# Fitting a minibinder to a TonB family protein

How does a small protein grip a surface built from both helix and strand? This site on a bacterial TonB family protein mixes backbone groups that need hydrogen-bond partners, oily side chains that favor burial and charges that are costly to take out of water. A binder must accommodate them while keeping its own fold.

Target sequence: MITIDGKIEGEGVGNRTAVAKIGGGTSGAAPAEKTETIHPEAREERSSRVISRVVASHTGAIRYAYNRELRKNPALRGKIVLTFSISPGGDVTECSVQESEMKWPPLEESLVRMVLNWKFPKIPEGTVTVSYPLVFFPSM

Starting minibinder, 65 residues: NYYGYLFPPPSPESMREFIRMLRRLLRRGNFAEAEEAVEFYREHMDDEEGLRKAERILEEARRRQ

Here is the predicted structure of the unmutated complex.
């Protein structure tokens, strides 16, 4: 099971980007709707809905990486929270593990490398930082 | 052999997938795994409706045991 409880955090002072939550279990408003920008495209294309859709398109690859590591360590389960930054051009410029219940570097490193190759829709300006949980559960 | 699940964000679809898995475990007699899955759901998913449904299903299965 994967839970997406991510937050979209804009760049620092002066930007019209805001923290957006991509929440698997959060009932609050998605933070992306708090992004103030003069570019409607930025609001739409960096919404929690669009970001979640892009992540969902990579679910197969994420699951494959988990299954590979699960064969090595059947005790692997839990949440890994990734944080990554999306440039206006749609490239991921930074990615790291914010939290990990597994603390299993081979999977964590594989996920980070994967995310760094992702592409998002372009927007006119603004760098958005996302906090995105991935939830993993093994079953016989 | 374990199969690894990766669940999308909480949504009606993700709740249905979880419930489907839970029912499959119970039909196969894997009650311990079913209980573990519900506890995992409680810990990691903020979905009160899904949790309540899962707990009801588990309770019903216990009574038939």
């Amino acid at each position: 099971m994967i839970t997406i409880d991510g937050k979209i955090e804009g760049e620092g002072v002066g930007n019209r980007t805001a923290v957006a939550k991509i929440g698997g279990g959060t009932s609050g408003a998605a933070p992306a709707e708090k992004t103030e920008t003069i570019h409607p495209e930025a609001r739409e294309e960096r919404s929690s809905r669009v970001i979640s859709r892009v992540v969902a398109s990579h679910t197969g690859a994420i699951r494959y990486a988990y299954n590979r590591e699960l064969r090595k360590n059947p005790a692997l389960r839990g949440k890994i929270v990734l944080t990554f930054s999306i440039s206006p051009g749609g490239d991921v410029t930074e990615c790291s593990v914010q939290e990990s219940e597994m603390k299993w570097p081979p999977l964590e490193e594989s996920l980070v490398r994967m995310v760094l190759n992702w592409k998002f829709p372009k927007i006119p300006e603004g760098t958005v930082t996302v906090s995105y949980p991935l939830v993993f559960f093994p079953s016989m | 052999n374990y199969y690894g699940y990766l669940f999308p964000p909480p949504s009606p679809e993700s709740m249905r997938e979880f419930i489907r898995m839970l029912r499959r475990l119970l039909r196969r007699g894997n009650f311990a795994e079913a209980e573990e899955a519900v506890e995992f759901y409680r810990e990691h998913m903020d979905d009160e409706e899904g949790l309540r449904k899962a707990e009801r299903i588990l309770e019903e299965a216990r009574r038939r045991q």

Every structure here, and every gain, loss or neutral effect, is computed rather than measured. Each step edits the running best binder, initially the starting design.

## Step 1: A37G

Weaker or stronger: the binder with A37G?

Result: Weaker, by prediction. The edit removes a methyl group from the binder's second helix. Glycine often loosens helices, but neither version has a reliable placement on the target, so contacts offer no explanation.

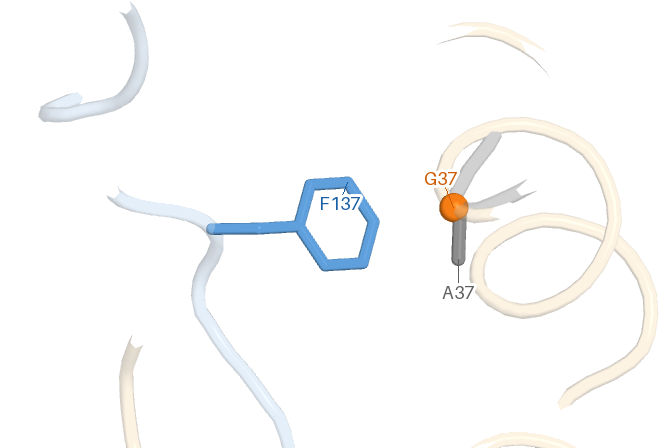
A37G near target F137, with the old binder laid onto the new pose, the old side chain gray, the new orange and the target's residues blue. Throughout, dashed lines are the polar contacts of just the one model drawn; the text follows the consensus of the predictions, so the two can differ.

## Step 2: F7H

Is F7H deleterious to binding?

Result: Yes, it is predicted to be. A hydrophobic ring on the binder's strand becomes smaller and more polar. With neither version docked convincingly, the cause stays open.

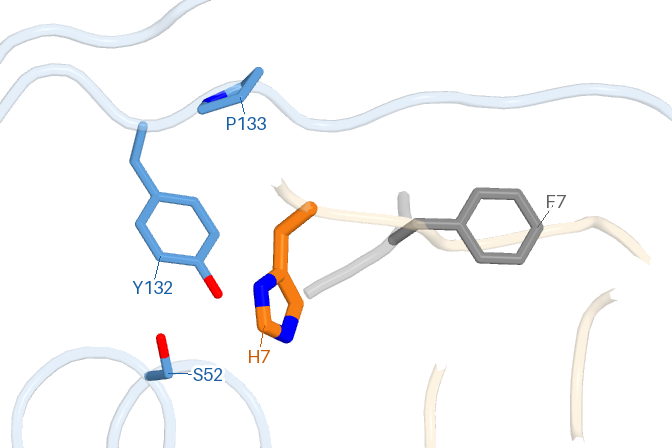
F7H near target S52, Y132 and P133, with the old binder laid onto the new pose.

## Step 3: H44Y

Should H44Y be avoided?

Result: Not necessarily; modelled binding is about the same. A larger ring in the second helix leaves the binder's placement uncertain, and H44 stays.

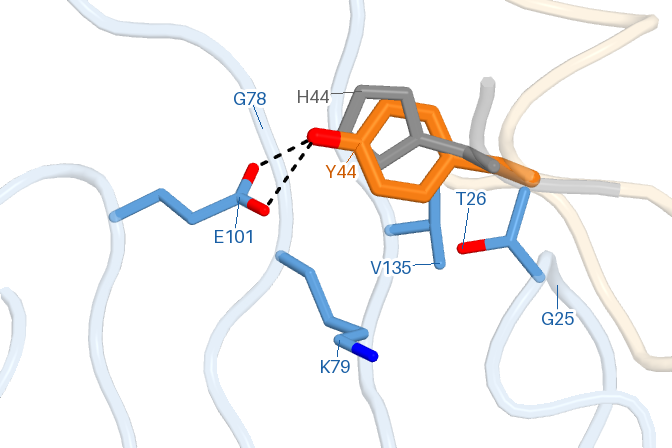
H44Y beside target G78, K79, E101 and V135.

## Step 4: R24A

Should R24A be considered a gain-of-binding variant?

Result: No, the computed effect is neutral. Trimming this charged side chain from the first helix settles no binding mode, so the starting design remains the running best.

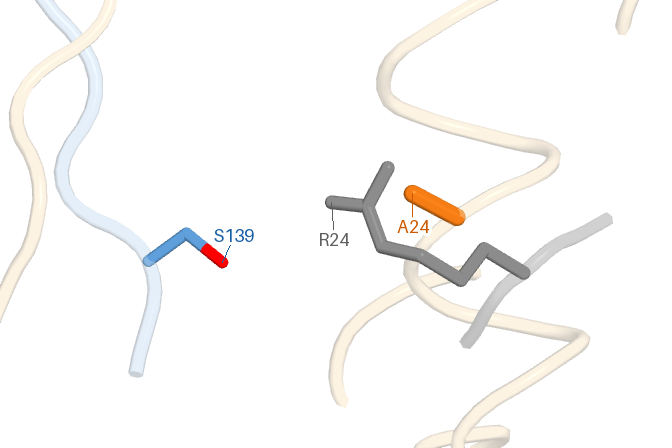
R24A near target S139.

## Step 5: L51I

Would you keep L51I or drop it?

Result: Keep it; predicted binding improves, making this the running best. The binder now takes a definite position, yet I51, in its third helix, has no consistent contact with the target. Moving the side chain's branch nearer the backbone may help indirectly, by adjusting the binder's own packing.

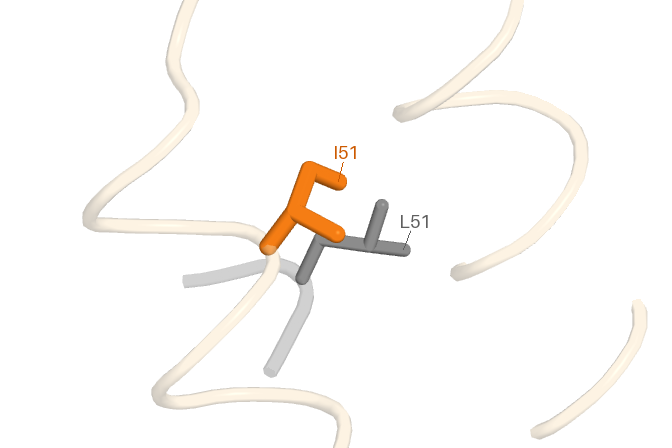
L51I, with no target residue close enough to draw.

## Step 6: E33D/M45F

Weaker or stronger: the binder with E33D/M45F?

Result: Weaker in the model. Binder E33, in the second helix, hydrogen-bonds to target S139 and the backbone of target M140, while binder loop residue M45 rests against target V135. The variant has no dependable placement. Aspartate may be too short or phenylalanine too bulky, but their effects cannot be separated.

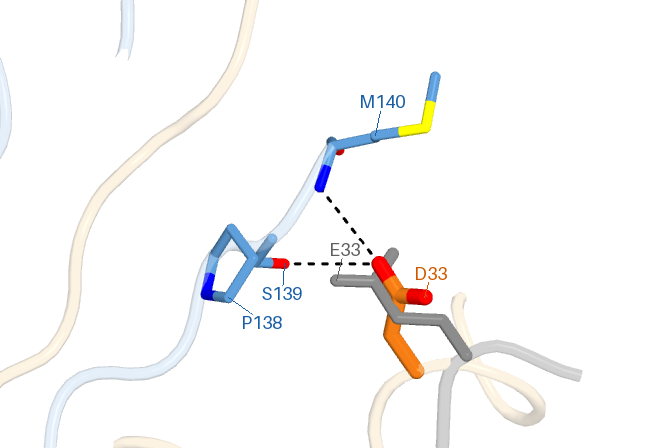
E33D beside target P138, S139 and M140.

## Step 7: F7M

Is F7M deleterious to binding?

Result: Yes, predicted binding falls. Binder F7 pairs its backbone with target V135 and lies against target V135 and F137. With methionine, the docking becomes uncertain. Both are hydrophobic, so the ring's shape and rigidity probably matter.

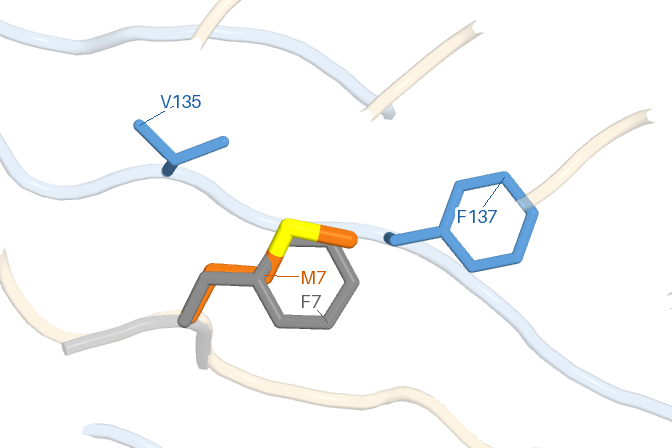
F7M near target V135 and F137, with the variant laid onto the earlier design's pose.

## Step 8: P8L

Should P8L be avoided?

Result: No, it boosts predicted binding greatly and joins the running best. Binder P8, in the loop after the strand, makes no lasting target contact, whereas L8 nestles against A56 and T59 on the target's helix. Leucine's longer reach plausibly buries their methyl groups. Elsewhere, binder Y2 gains contact with target S139.

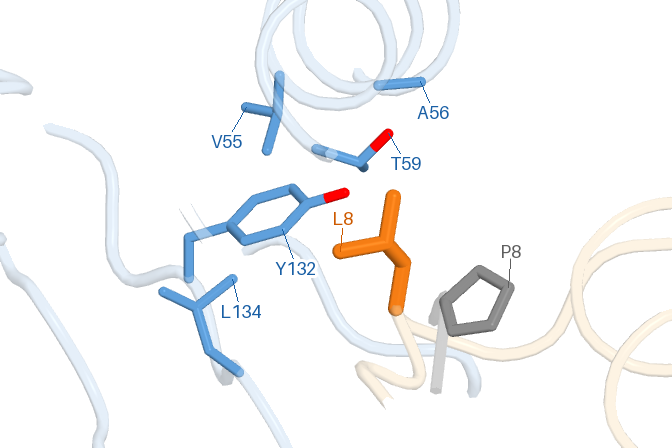
P8L among target V55, A56, T59, Y132 and L134.

## Step 9: F7L

Should F7L be considered a gain-of-binding variant?

Result: No, the computed loss is large. Binder L7 retains the backbone bond and packing with target V135. Binder Y5 gains contact with target F137, while binder Y2 loses target S139. These shifts hardly explain so large a drop, though leucine may be a poor substitute for a flat ring.

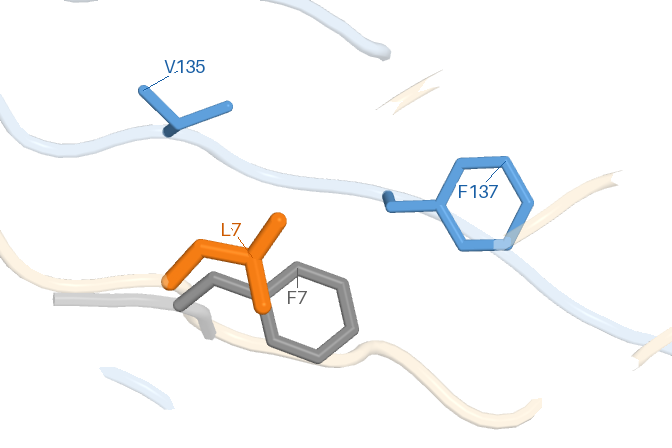
F7L beside target V135 and F137.

## Step 10: Y5F

Would you keep Y5F or drop it?

Result: Drop it; predicted binding suffers. This strand position keeps its backbone bond to target F137 and its contact with target S139. Binder F5 and E36 both gain packing against target F137, but binder Y2 loses target S139. The hydroxyl seems useful, although no target hydrogen bond accounts for it.

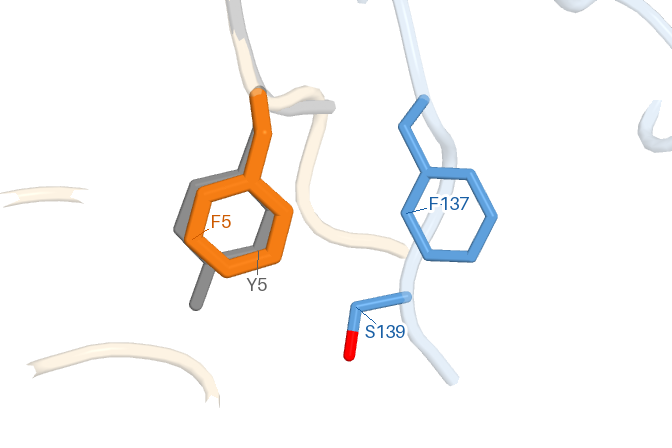
Y5F beside target F137 and S139.

## Step 11: Y2P/F7M

Weaker or stronger: the binder with Y2P/F7M?

Result: Weaker, by prediction. Binder loop residue Y2 spreads across target L70, P74, P138, S139 and M140; proline reaches only L70. Binder M7 retains its links to target V135 and, like binder E36, gains target F137, while binder M45 loses target V135. Reduced coverage may contribute, but F7M alone already hurts in step 7.

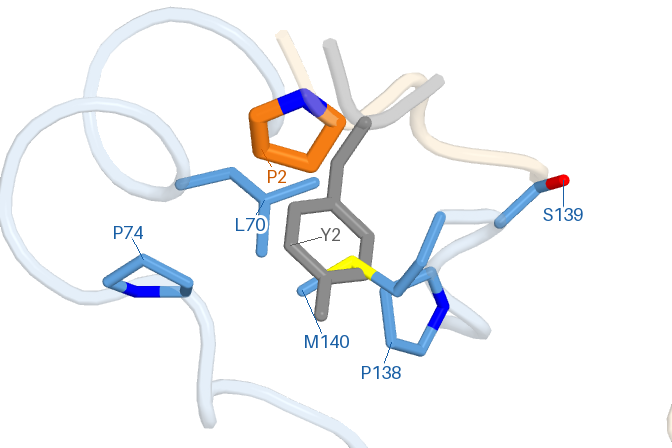
Y2P near target L70, P74, P138, S139 and M140.

## Step 12: L8I/F40T

Is L8I/F40T deleterious to binding?

Result: Yes, severely so in the model. Binder I8 keeps target A56 and T59 and adds target Y132. Binder F40, in the second helix, covers target R77, G78, V135, F136 and F137, of which threonine retains only F137. Binder H44 loses its hydrogen bond to target E101, while binder E36 gains target F137. Losing the broad ring is the likelier cause, though neither edit is tested alone.

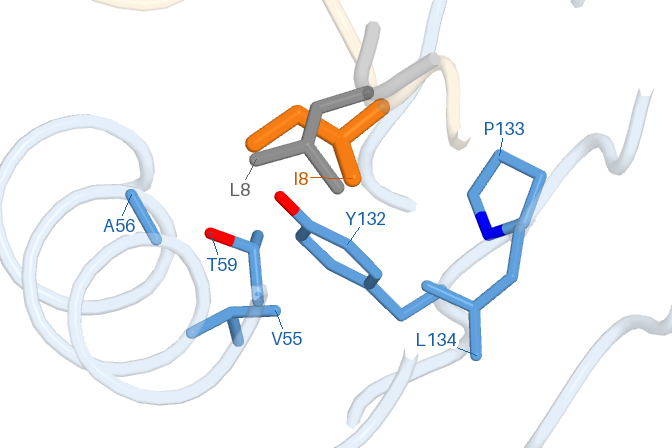
L8I among target V55, A56, T59, Y132, P133 and L134.

## Step 13: G4L/D46S

Should G4L/D46S be avoided?

Result: Yes, predicted binding drops sharply. Binder G4, in the strand, hydrogen-bonds through its backbone to target N67, while binder loop residue D46 has no regular target partner. The variant cannot be placed reliably. Leucine may crowd the target's helix, but D46S could also contribute.

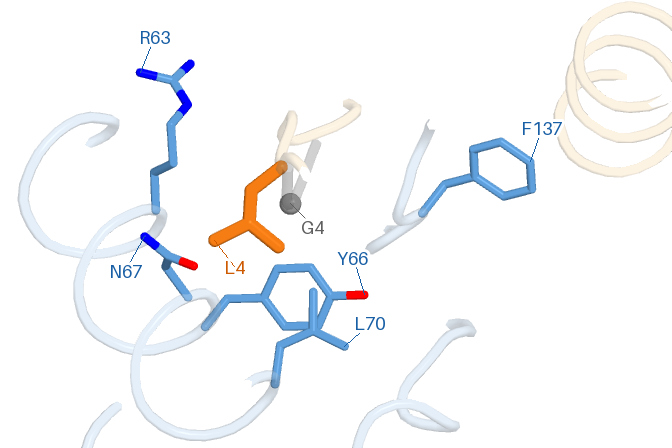
G4L near target R63, Y66, N67, L70 and F137.

## Step 14: F7Y

Should F7Y be considered a gain-of-binding variant?

Result: No, it loses much predicted binding. Binder Y7 keeps the backbone bond and packing with target V135 and adds target F137, while binder E33 loses its bond to the backbone of target M140. The hydroxyl may sit poorly in these oily surroundings, suggesting that both shape and polarity count here.

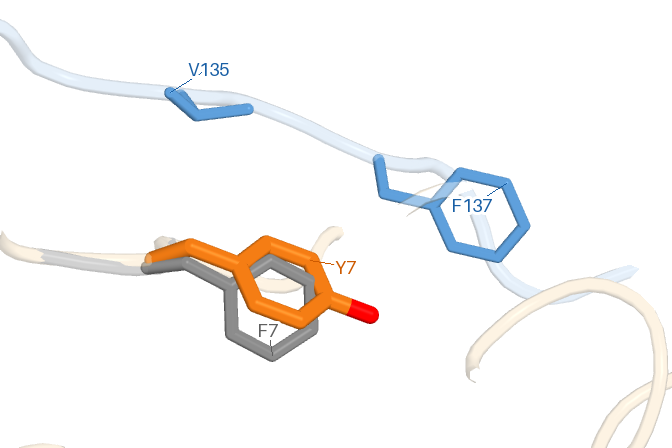
F7Y beside target V135 and F137.

## Step 15: L22I/A37G

Would you keep L22I/A37G or drop it?

Result: Keep it; modelled binding improves greatly, and both edits enter the running best. Binder position 22, in the first helix, has no persistent target contact before or after. Binder A37 presses on target F137, which glycine only grazes. Binder R24 gains a hydrogen bond to the backbone of target M140, and binder Y2 loses target L70.

The helices may settle differently around target F137. A37G alone hurts in step 1, but in a different background, so neither edit can claim the credit.

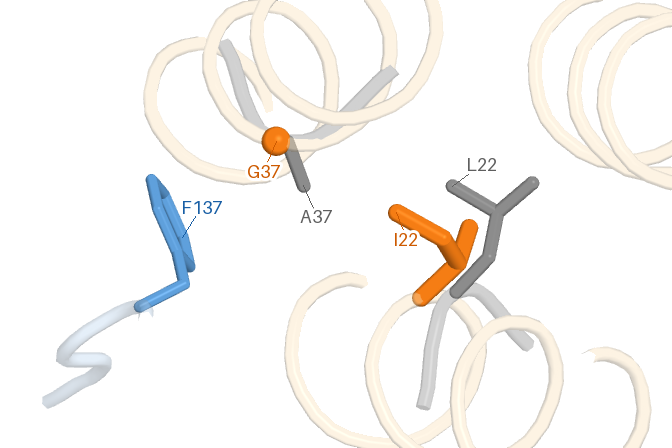
L22I/A37G with target F137.

## Step 16: M21L

Weaker or stronger: the binder with M21L?

Result: Weaker, as computed, so M21 stays. Either side chain reaches target F137 from the first helix, but with leucine, binder R24 loses its bond to the backbone of target M140. Unbranched methionine may permit a fit that leucine disturbs.

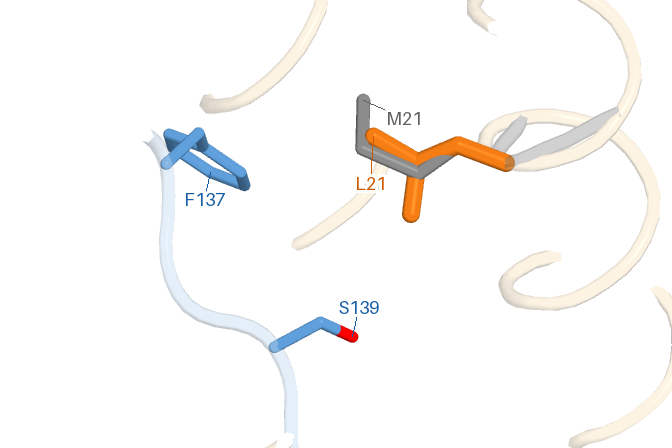
M21L near target F137 and S139, with the old binder laid onto the new pose.

## What this target wants

The overall best design carries P8L/L22I/A37G/L51I. It is predicted to bind far better than the start, with a confidently modelled interface.

Final sequence: NYYGYLFLPPSPESMREFIRMIRRLLRRGNFAEAEEGVEFYREHMDDEEGIRKAERILEEARRRQ

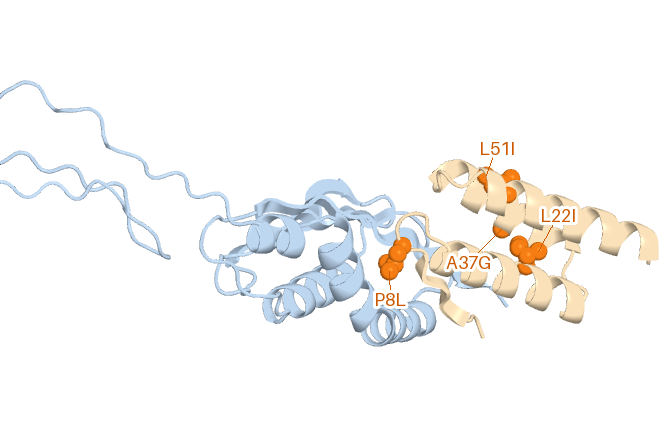
The whole final complex, with the target pale blue, the binder pale orange and side chains that differ from the start as orange spheres.

The predictions favor a binder strand that pairs with the target's: binder Y3, Y5 and F7 bond backbone to backbone with target S139, F137 and V135, respectively. Position 7 does best with phenylalanine, and position 5 prefers tyrosine to phenylalanine. Hydrophobic side chains flank this pairing. Binder L6 covers target T59, I62, R63, L134 and F136, binder L8 reaches target A56 and T59, and binder P9 meets target Y132 and P133.

The favored binder also has broad aromatics at 2 and 40, glycine at 4, and methionines at 21 and 45 against target F137 and V135, respectively. Polar links complete the interface: binder R24 and E33 bond to the backbone of target M140, binder H44 bonds to target E101, and binder E36 forms a salt bridge with target R77. Indirect effects seem to matter too, since the predictions reward binder I51 and the I22/G37 pair despite little direct contact.

The predictions argue against histidine, methionine, leucine or tyrosine at binder position 7, and against Y5F and M21L. With less certainty, because these edits come paired with others, they also discourage shrinking binder Y2, E33 or F40 and enlarging binder G4 or M45.